The target is the acyl carrier protein of Rhizobium radiobacter.

Target sequence: MNTPDINGAIQNILVEHLYVECKPEDIGLSDSLRADLGVDSLGFVELKEQVEKTFGIVIPDSDFTPDNFATVETVAKLVTKKLGEN

Starting nanobody, numbered sequentially along the chain: QVQLVESGGGLAKPGGSLRLSCVATGTTLSILRAGWYRQAPGKDRELVAEINILGGAKYADSVKGRFTISRDDAKNAVYLQMSDLKSEDTAVYYCNIYVLPVRGGRIVGEDYWGQGTRVTVSS

Predicted complex (target, then binder):
């Protein structure tokens, strides 16, 4: 499994689509998306949509939760879970 | 820039075995899922086997118990071990890999298809 590749893709989304003001590689995997990176409610909707598009997955409302979208690491775990479903 | 190289097809007798290989080359990439499809003359392309990022596999009913899909991420390779071959397995087999190229400014998962490898099963 290529977890660093998934992390990198999420970091790129945060910079390129959510306009987080740093280099993607400088985003810590455990940084709080809300508190440390300033992602707001509209930003979380955009993040969900860009993650779905990038990885070709569906994130149902039941998975669109504060815990799952807390950090790059937790989003990457959710992505891996969704990619692992047949 | 991503290229799929398929190999391992050919002629087999009923009851025989073949192993198909698909190797993805190009830029740095992650295989998010992969599969084998086949198309017999005059028929639609159909899913044969699919393997997800965690190694879980799904098979068409017609090949369950006879075919095994696997992946080797170190080689960016996907394999289809075909055993107990039957005449109805005759088709062109296509590798399909959904990949995330992890370099460059735009990151979008994309499907790539091989050129096809022919499998012929006949007496």
């Amino acid at each position: 499994m290529n977890t660093p590749d998934i992390n990198g893709a999420i970091q790129n989304i945060l910079v390129e689509h959510l306009y987080v003001e740093c280099k993607p590689e400088d985003i810590g995997l455990s940084d709080s998306l809300r508190a440390d990176l300033g992602v707001d409610s509209l930003g979380f909707v955009e993040l969900k949509e860009q993650v779905e598009k990038t990885f070709g997955i569906v994130i149902p409302d039941s998975d669109f939760t504060p815990d799952n979208f807390a950090t790059v690491e937790t989003v990457a775990k959710l992505v891996t879970k969704k990619l692992g479903e047949n | 820039q991503v290229q799929l190289v398929e190999s391992g097809g050919g002629l087999a007798k009923p009851g025989g075995s073949l192993r198909l290989s698909c190797v993805a080359t190009g830029t740095t990439l992650s295989i998010l899922r992969a599969g084998w499809y086949r198309q017999a003359p005059g028929k639609d392309r159909e899913l044969v086997a699919e393997i997800n990022i965690l190694g879980g596999a799904k098979y068409a009913d017609s090949v369950k118990g006879r075919f095994t899909i696997s992946r080797d991420d170190a080689k960016n390779a996907v394999y289809l071990q075909m055993s107990d071959l039957k005449s109805e397995d005759t088709a062109v087999y296509y590798c399909n890999i959904y990949v995330l190229p992890v370099r460059g400014g735009r990151i979008v998962g994309e499907d790539y298809w091989g050129q096809g490898t022919r499998v012929t099963v006949s007496s």

All structures and binding effects described here are computed predictions, and none has been measured.

## Mutant 1: position 54

With proline in place of Leu54 in the binder's CDR2, predicted affinity is lower than for the starting design, our first reference. Leucine rests against target Gly84, a helix residue whose lack of a side chain lets a neighbor come close. The mutant cannot be placed reliably on the target. Proline has less reach and restricts the backbone, and either could spoil that fit.

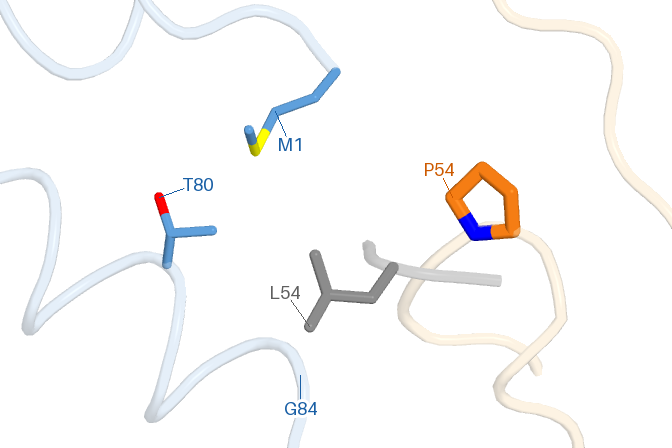
Proline in place of Leu54, overlaid on the reference pose near target Thr80 and Gly84, with the old side chain gray, the new one orange and target residues blue. Here and below, any dashes link polar atoms that lie close in one sampled model; the text goes by what most predictions agree on, which may be fewer bonds.

## Mutant 2: positions 52 and 56

Tyrosine in place of Asn52 and lysine in place of Gly56, both in the binder's CDR2, together give weaker predicted binding. In the reference, Asn52 lies against target Gly84 and hydrogen bonds to its backbone and to target Asn86, which binder Gly56 only grazes. The mutant's pose is uncertain. A bulky ring probably cannot reproduce the bonds of a small amide, but this pair does not separate the two mutations' effects.

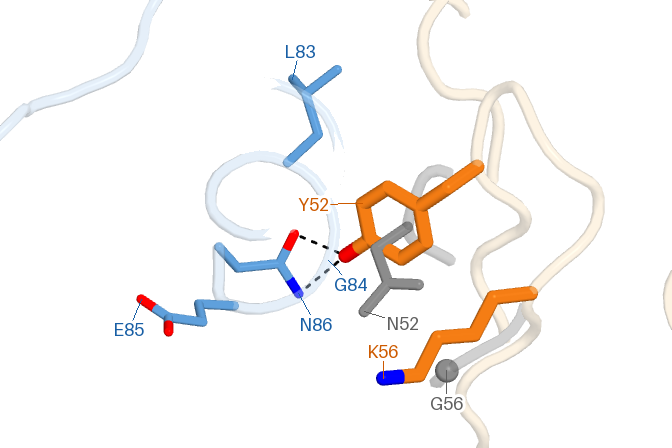
Tyrosine in place of Asn52 and lysine in place of Gly56, beside target Gly84 and Asn86.

## Mutant 3: position 100

Tyrosine in place of Leu100, in CDR3, is predicted to be harmful. The binder's leucine makes a nonpolar contact with target Phe55, and with tyrosine no dependable binding arrangement emerges. The longer, rigid side chain and its polar hydroxyl may not suit the space beside the target's ring.

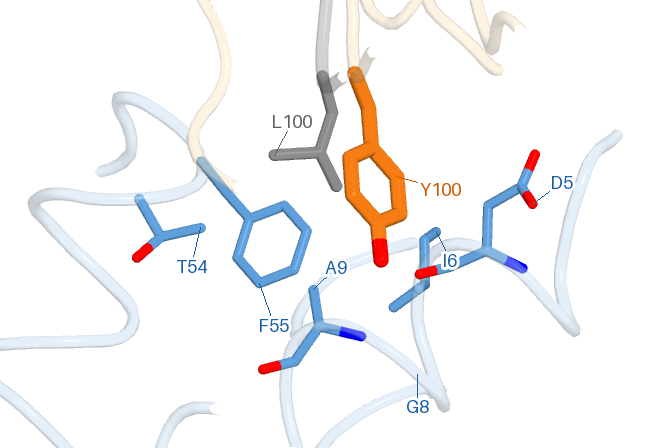
Tyrosine in place of Leu100, overlaid on the reference pose near target Ala9 and Phe55.

## Mutant 4: position 98

A binder with arginine in place of Tyr98, also in CDR3, is predicted to bind worse. Tyrosine lies against target Phe55 and Gly56, where a helix gives way to a loop, and hydrogen bonds to the backbone of that glycine. The arginine mutant has no well-defined pose. Arginine can donate hydrogen bonds too, but a flexible, charged chain is plausibly a poor substitute for a ring here.

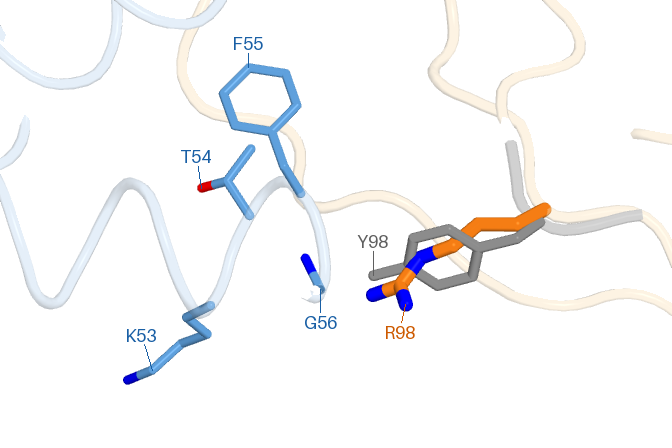
Arginine in place of Tyr98, overlaid on the reference pose near target Phe55 and Gly56.

## Mutant 5: positions 58 and 102

Predicted affinity is lower with asparagine in place of Lys58 in CDR2 and arginine in place of Val102 in CDR3. The binder's Lys58 leans on target Asn86, while Val102 has no lasting contact with the target. The shorter asparagine might fall short of Asn86, but the mutant's placement is unreliable and either mutation could be responsible.

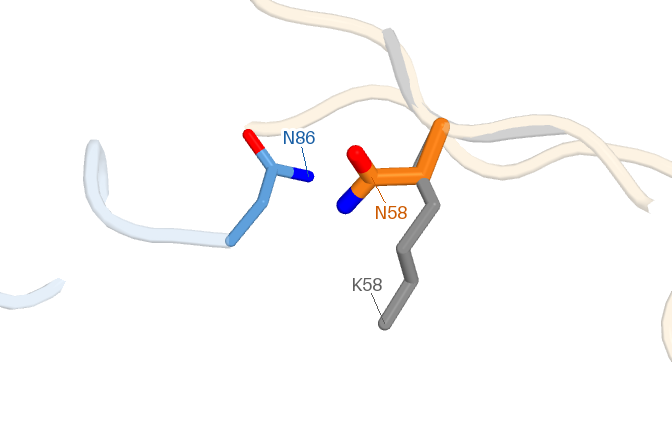
Asparagine in place of Lys58, overlaid on the reference pose near target Asn86.

## Mutant 6: position 50

Lysine in place of Glu50, in CDR2, leaves predicted binding about the same. Both side chains merely brush target Asn86, although binder Asn52 loses its hydrogen bond to that residue in the mutant. Tolerance of a charge reversal suggests that position 50 contributes little. The starting design remains the reference.

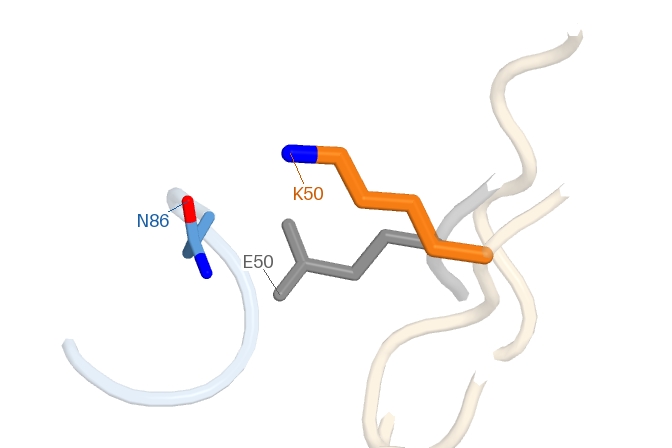
Lysine in place of Glu50, near target Asn86.

## Mutant 7: position 56

With aspartate in place of the binder's Gly56, predicted binding is weaker. Glycine makes only glancing contact with target Asn86, and the mutant has no trustworthy pose, so the contacts explain little. One possibility is that a negative charge is unwelcome near target Glu85 and the end of the target chain.

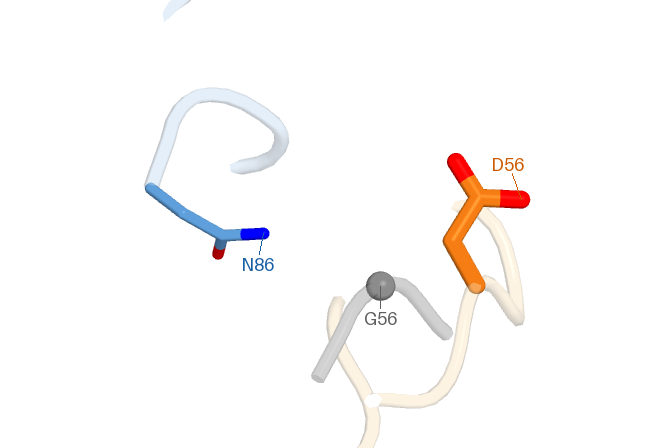
Aspartate in place of binder Gly56, near target Asn86.

## Mutant 8: position 52

Aspartate in place of Asn52 is predicted to be harmful. Asparagine hydrogen bonds to target Asn86 and the backbone of target Gly84, whereas the mutant's position on the target is unresolved. The two side chains have nearly the same shape, but aspartate is charged and cannot normally donate a hydrogen bond. The site therefore seems to need the amide's chemistry.

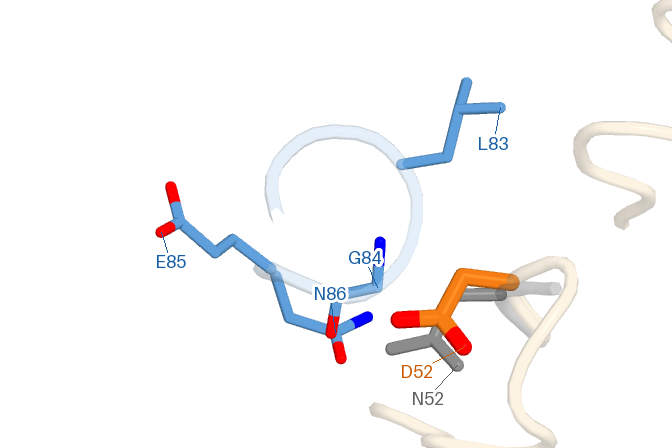
Aspartate in place of Asn52, overlaid on the reference pose near target Gly84 and Asn86.

## Mutant 9: position 54

With phenylalanine in place of Leu54, predicted affinity is higher. Leucine touches target Gly84, and the ring keeps that contact while also reaching target Thr80, one helical turn away. Hydrogen bonds appear elsewhere, from binder Arg33 and Tyr98 to the backbones of target Gly56 and Lys53 respectively, and from binder Asn76 to target Asn2. A broad, flat side chain probably covers this helix face more fully than leucine or proline. This mutant becomes the reference.

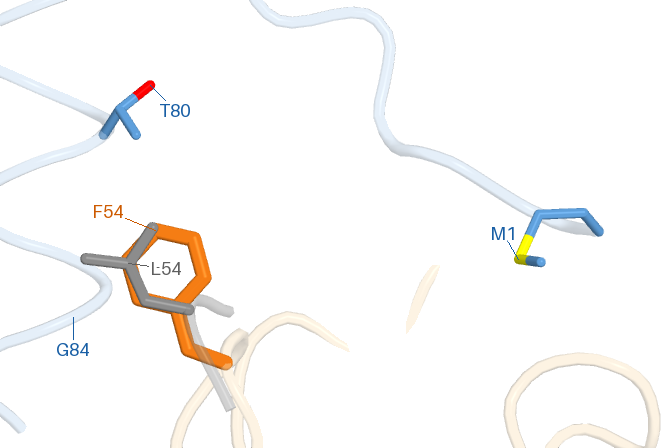
Phenylalanine in place of Leu54, beside target Thr80 and Gly84.

## Mutant 10: position 52

Aspartate in place of Asn52, now alongside Phe54, is predicted to bind far worse than the reference. Here the binder's asparagine touches target Gly84 and Asn86 and hydrogen bonds to the Gly84 backbone. Aspartate again leaves the pose in doubt. Added packing nearby apparently cannot make up for exchanging a neutral hydrogen bond donor for a negative charge.

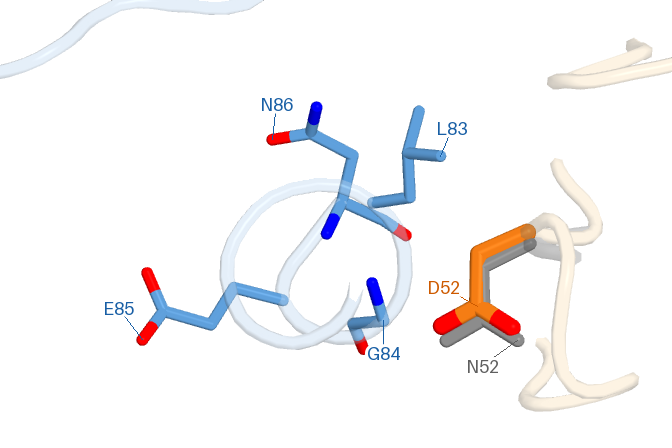
Aspartate in place of Asn52, overlaid on the reference pose near target Leu83, Gly84 and Asn86.

## Mutant 11: position 28

Predicted binding is weaker with isoleucine in place of Thr28, in CDR1. The binder's threonine has no persistent target contact, yet the mutant cannot be positioned with confidence. The contacts do not explain this result.

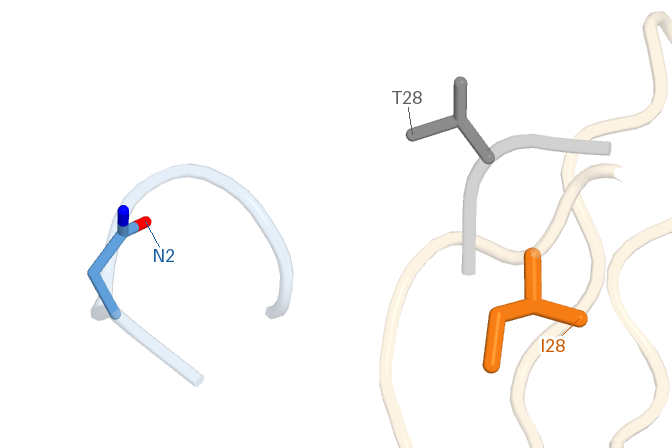
Isoleucine in place of Thr28, near target Asn2.

## Mutant 12: positions 29 and 98

Methionine in place of Leu29 in CDR1, combined with histidine in place of Tyr98 in CDR3, is predicted to be helpful. Position 29 just skims target Asn2 before and after. Histidine keeps tyrosine's contacts with target Phe55 and Gly56 and its hydrogen bonds to the backbones of target Thr54 and Gly56, but not the bond to target Lys53. Binder Ile107 also gains contact with target Asp5.

Unlike arginine, histidine preserves a ring that can hydrogen bond, which may be what this site requires. Neither mutation can be credited alone, and both pass into the new reference.

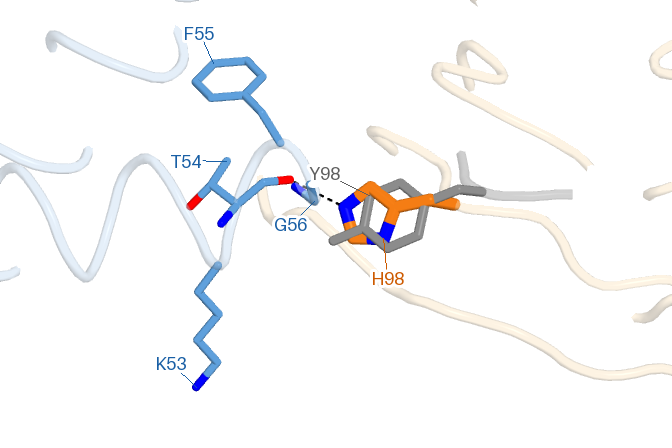
Histidine in place of Tyr98, beside target Lys53, Thr54, Phe55 and Gly56.

## Mutant 13: position 101

A binder with phenylalanine in place of Pro101, in CDR3, is predicted to bind better. Neither residue makes steady contact with the target. Elsewhere, binder Ile53 gains a backbone-to-backbone hydrogen bond with target Leu83, while binder Ser30, Asp73 and Asn76 lose their bonds to target Asn2. The effect is presumably indirect, perhaps because removing proline lets CDR3 settle differently. Phe101 is carried forward.

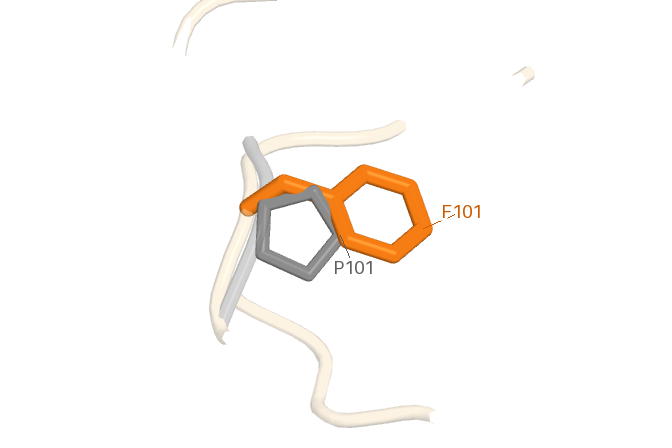
Phenylalanine in place of Pro101, with no target residue close enough to be drawn.

## Mutant 14: position 107

With lysine in place of Ile107, in CDR3, predicted affinity is much lower. Isoleucine nestles against target Asp5 and the small helix residues Gly8 and Ala9, while the mutant finds no convincing pose. Although lysine could in principle pair with Asp5, this surface appears to suit a branched, nonpolar side chain better.

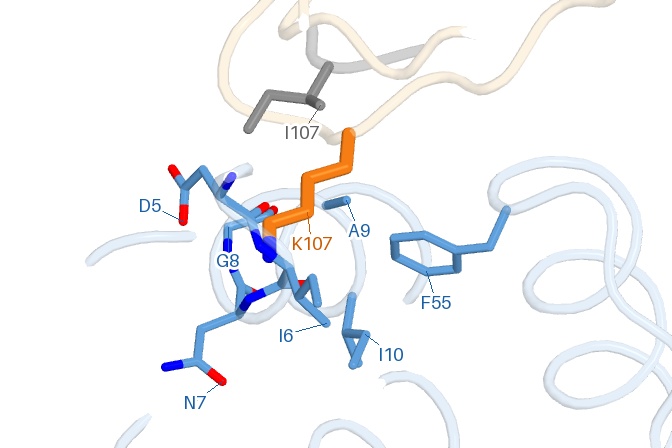
Lysine in place of Ile107, overlaid on the reference pose near target Asp5, Gly8 and Ala9.

## Mutant 15: position 32

Phenylalanine in place of Leu32, in CDR1, makes predicted binding much weaker. The binder's leucine sits among target Pro4, Phe55 and Leu83, a hydrophobic cluster drawn from distant parts of the chain. The mutant's docking is uncertain. Since both residues are nonpolar, shape is the likely problem, with the ring too large for a space that leucine already fills.

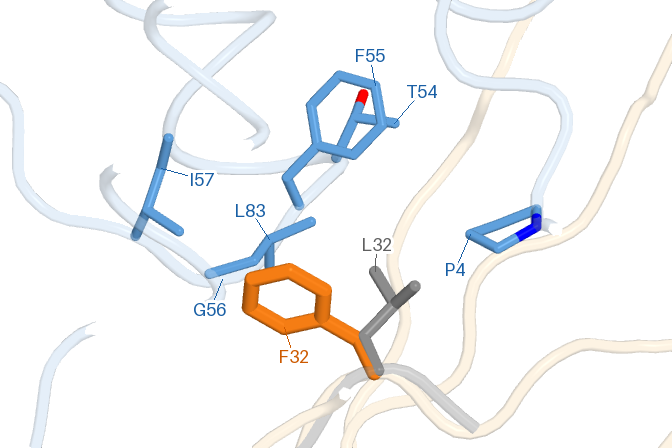
Phenylalanine in place of Leu32, overlaid on the reference pose near target Pro4, Phe55 and Leu83.

## Mutant 16: position 56

Predicted binding is stronger with lysine in place of the binder's Gly56. The faint contact with target Asn86 becomes a hydrogen bond from the lysine's backbone, while the bond between binder Ile53 and target Leu83 is lost. Lysine may shift the loop, and its charge may suit this region better than aspartate's, though no salt bridge appears. The result points to Tyr52 as the likelier problem in mutant 2, although the background has changed since then. Lys56 is kept.

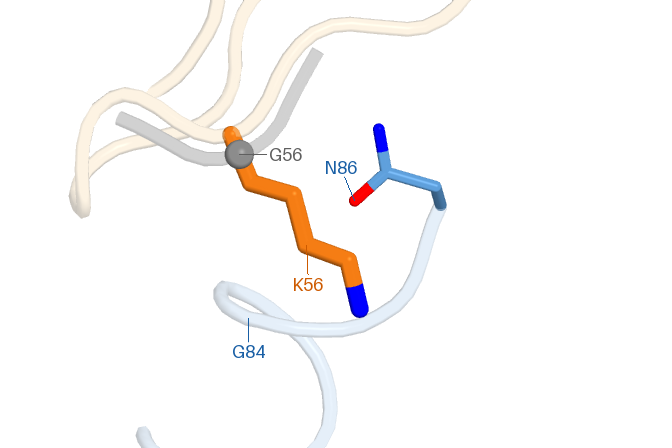
Lysine in place of binder Gly56, beside target Gly84 and Asn86.

## What the target favors

The best design is mutant 16, which carries Met29, Phe54, Lys56, His98 and Phe101. Its interface is modelled with confidence, and it is predicted to bind far better than the starting nanobody.

Final sequence: QVQLVESGGGLAKPGGSLRLSCVATGTTMSILRAGWYRQAPGKDRELVAEINIFGKAKYADSVKGRFTISRDDAKNAVYLQMSDLKSEDTAVYYCNIHVLFVRGGRIVGEDYWGQGTRVTVSS

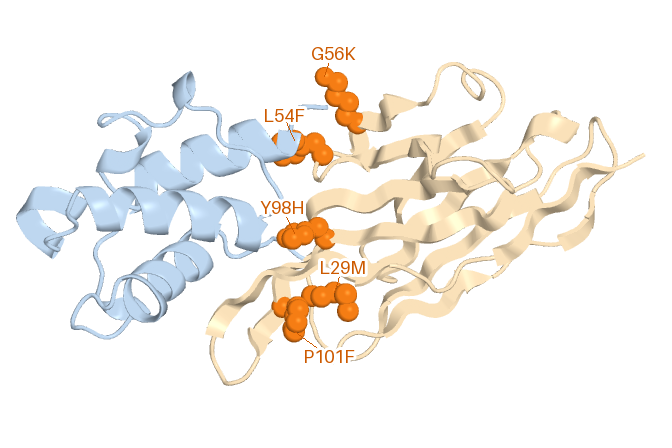
The final complex, with the target pale blue, the binder pale orange and side chains that differ from the start as orange spheres.

The predictions favor closely fitted aliphatic side chains on the target's nonpolar surface. Binder Leu32, Ile53 and Leu100 share the patch formed by target Pro4, Phe55 and Leu83, and binder Ile107 covers target Gly8 and Ala9. An aromatic ring is favored at binder position 54, over target Thr80 and Gly84.

Around this core, the predictions favor hydrogen bonds to the target's backbone. These come from an asparagine at binder position 52, reaching target Gly84, and a polar ring at 98, reaching target Thr54 and Gly56, the latter also bonded by binder Arg33. Lysine is favored at binder position 56, near target Asn86, and phenylalanine at 101, away from direct contact. The final model also has a salt bridge between binder Arg106 and target Glu16, whose contribution no mutant tests.

The mutations to avoid in the binder, by these predictions, are larger rings at 32 and 100, aspartate at 52 or 56, proline at 54, isoleucine at 28, arginine at 98 and lysine at 107.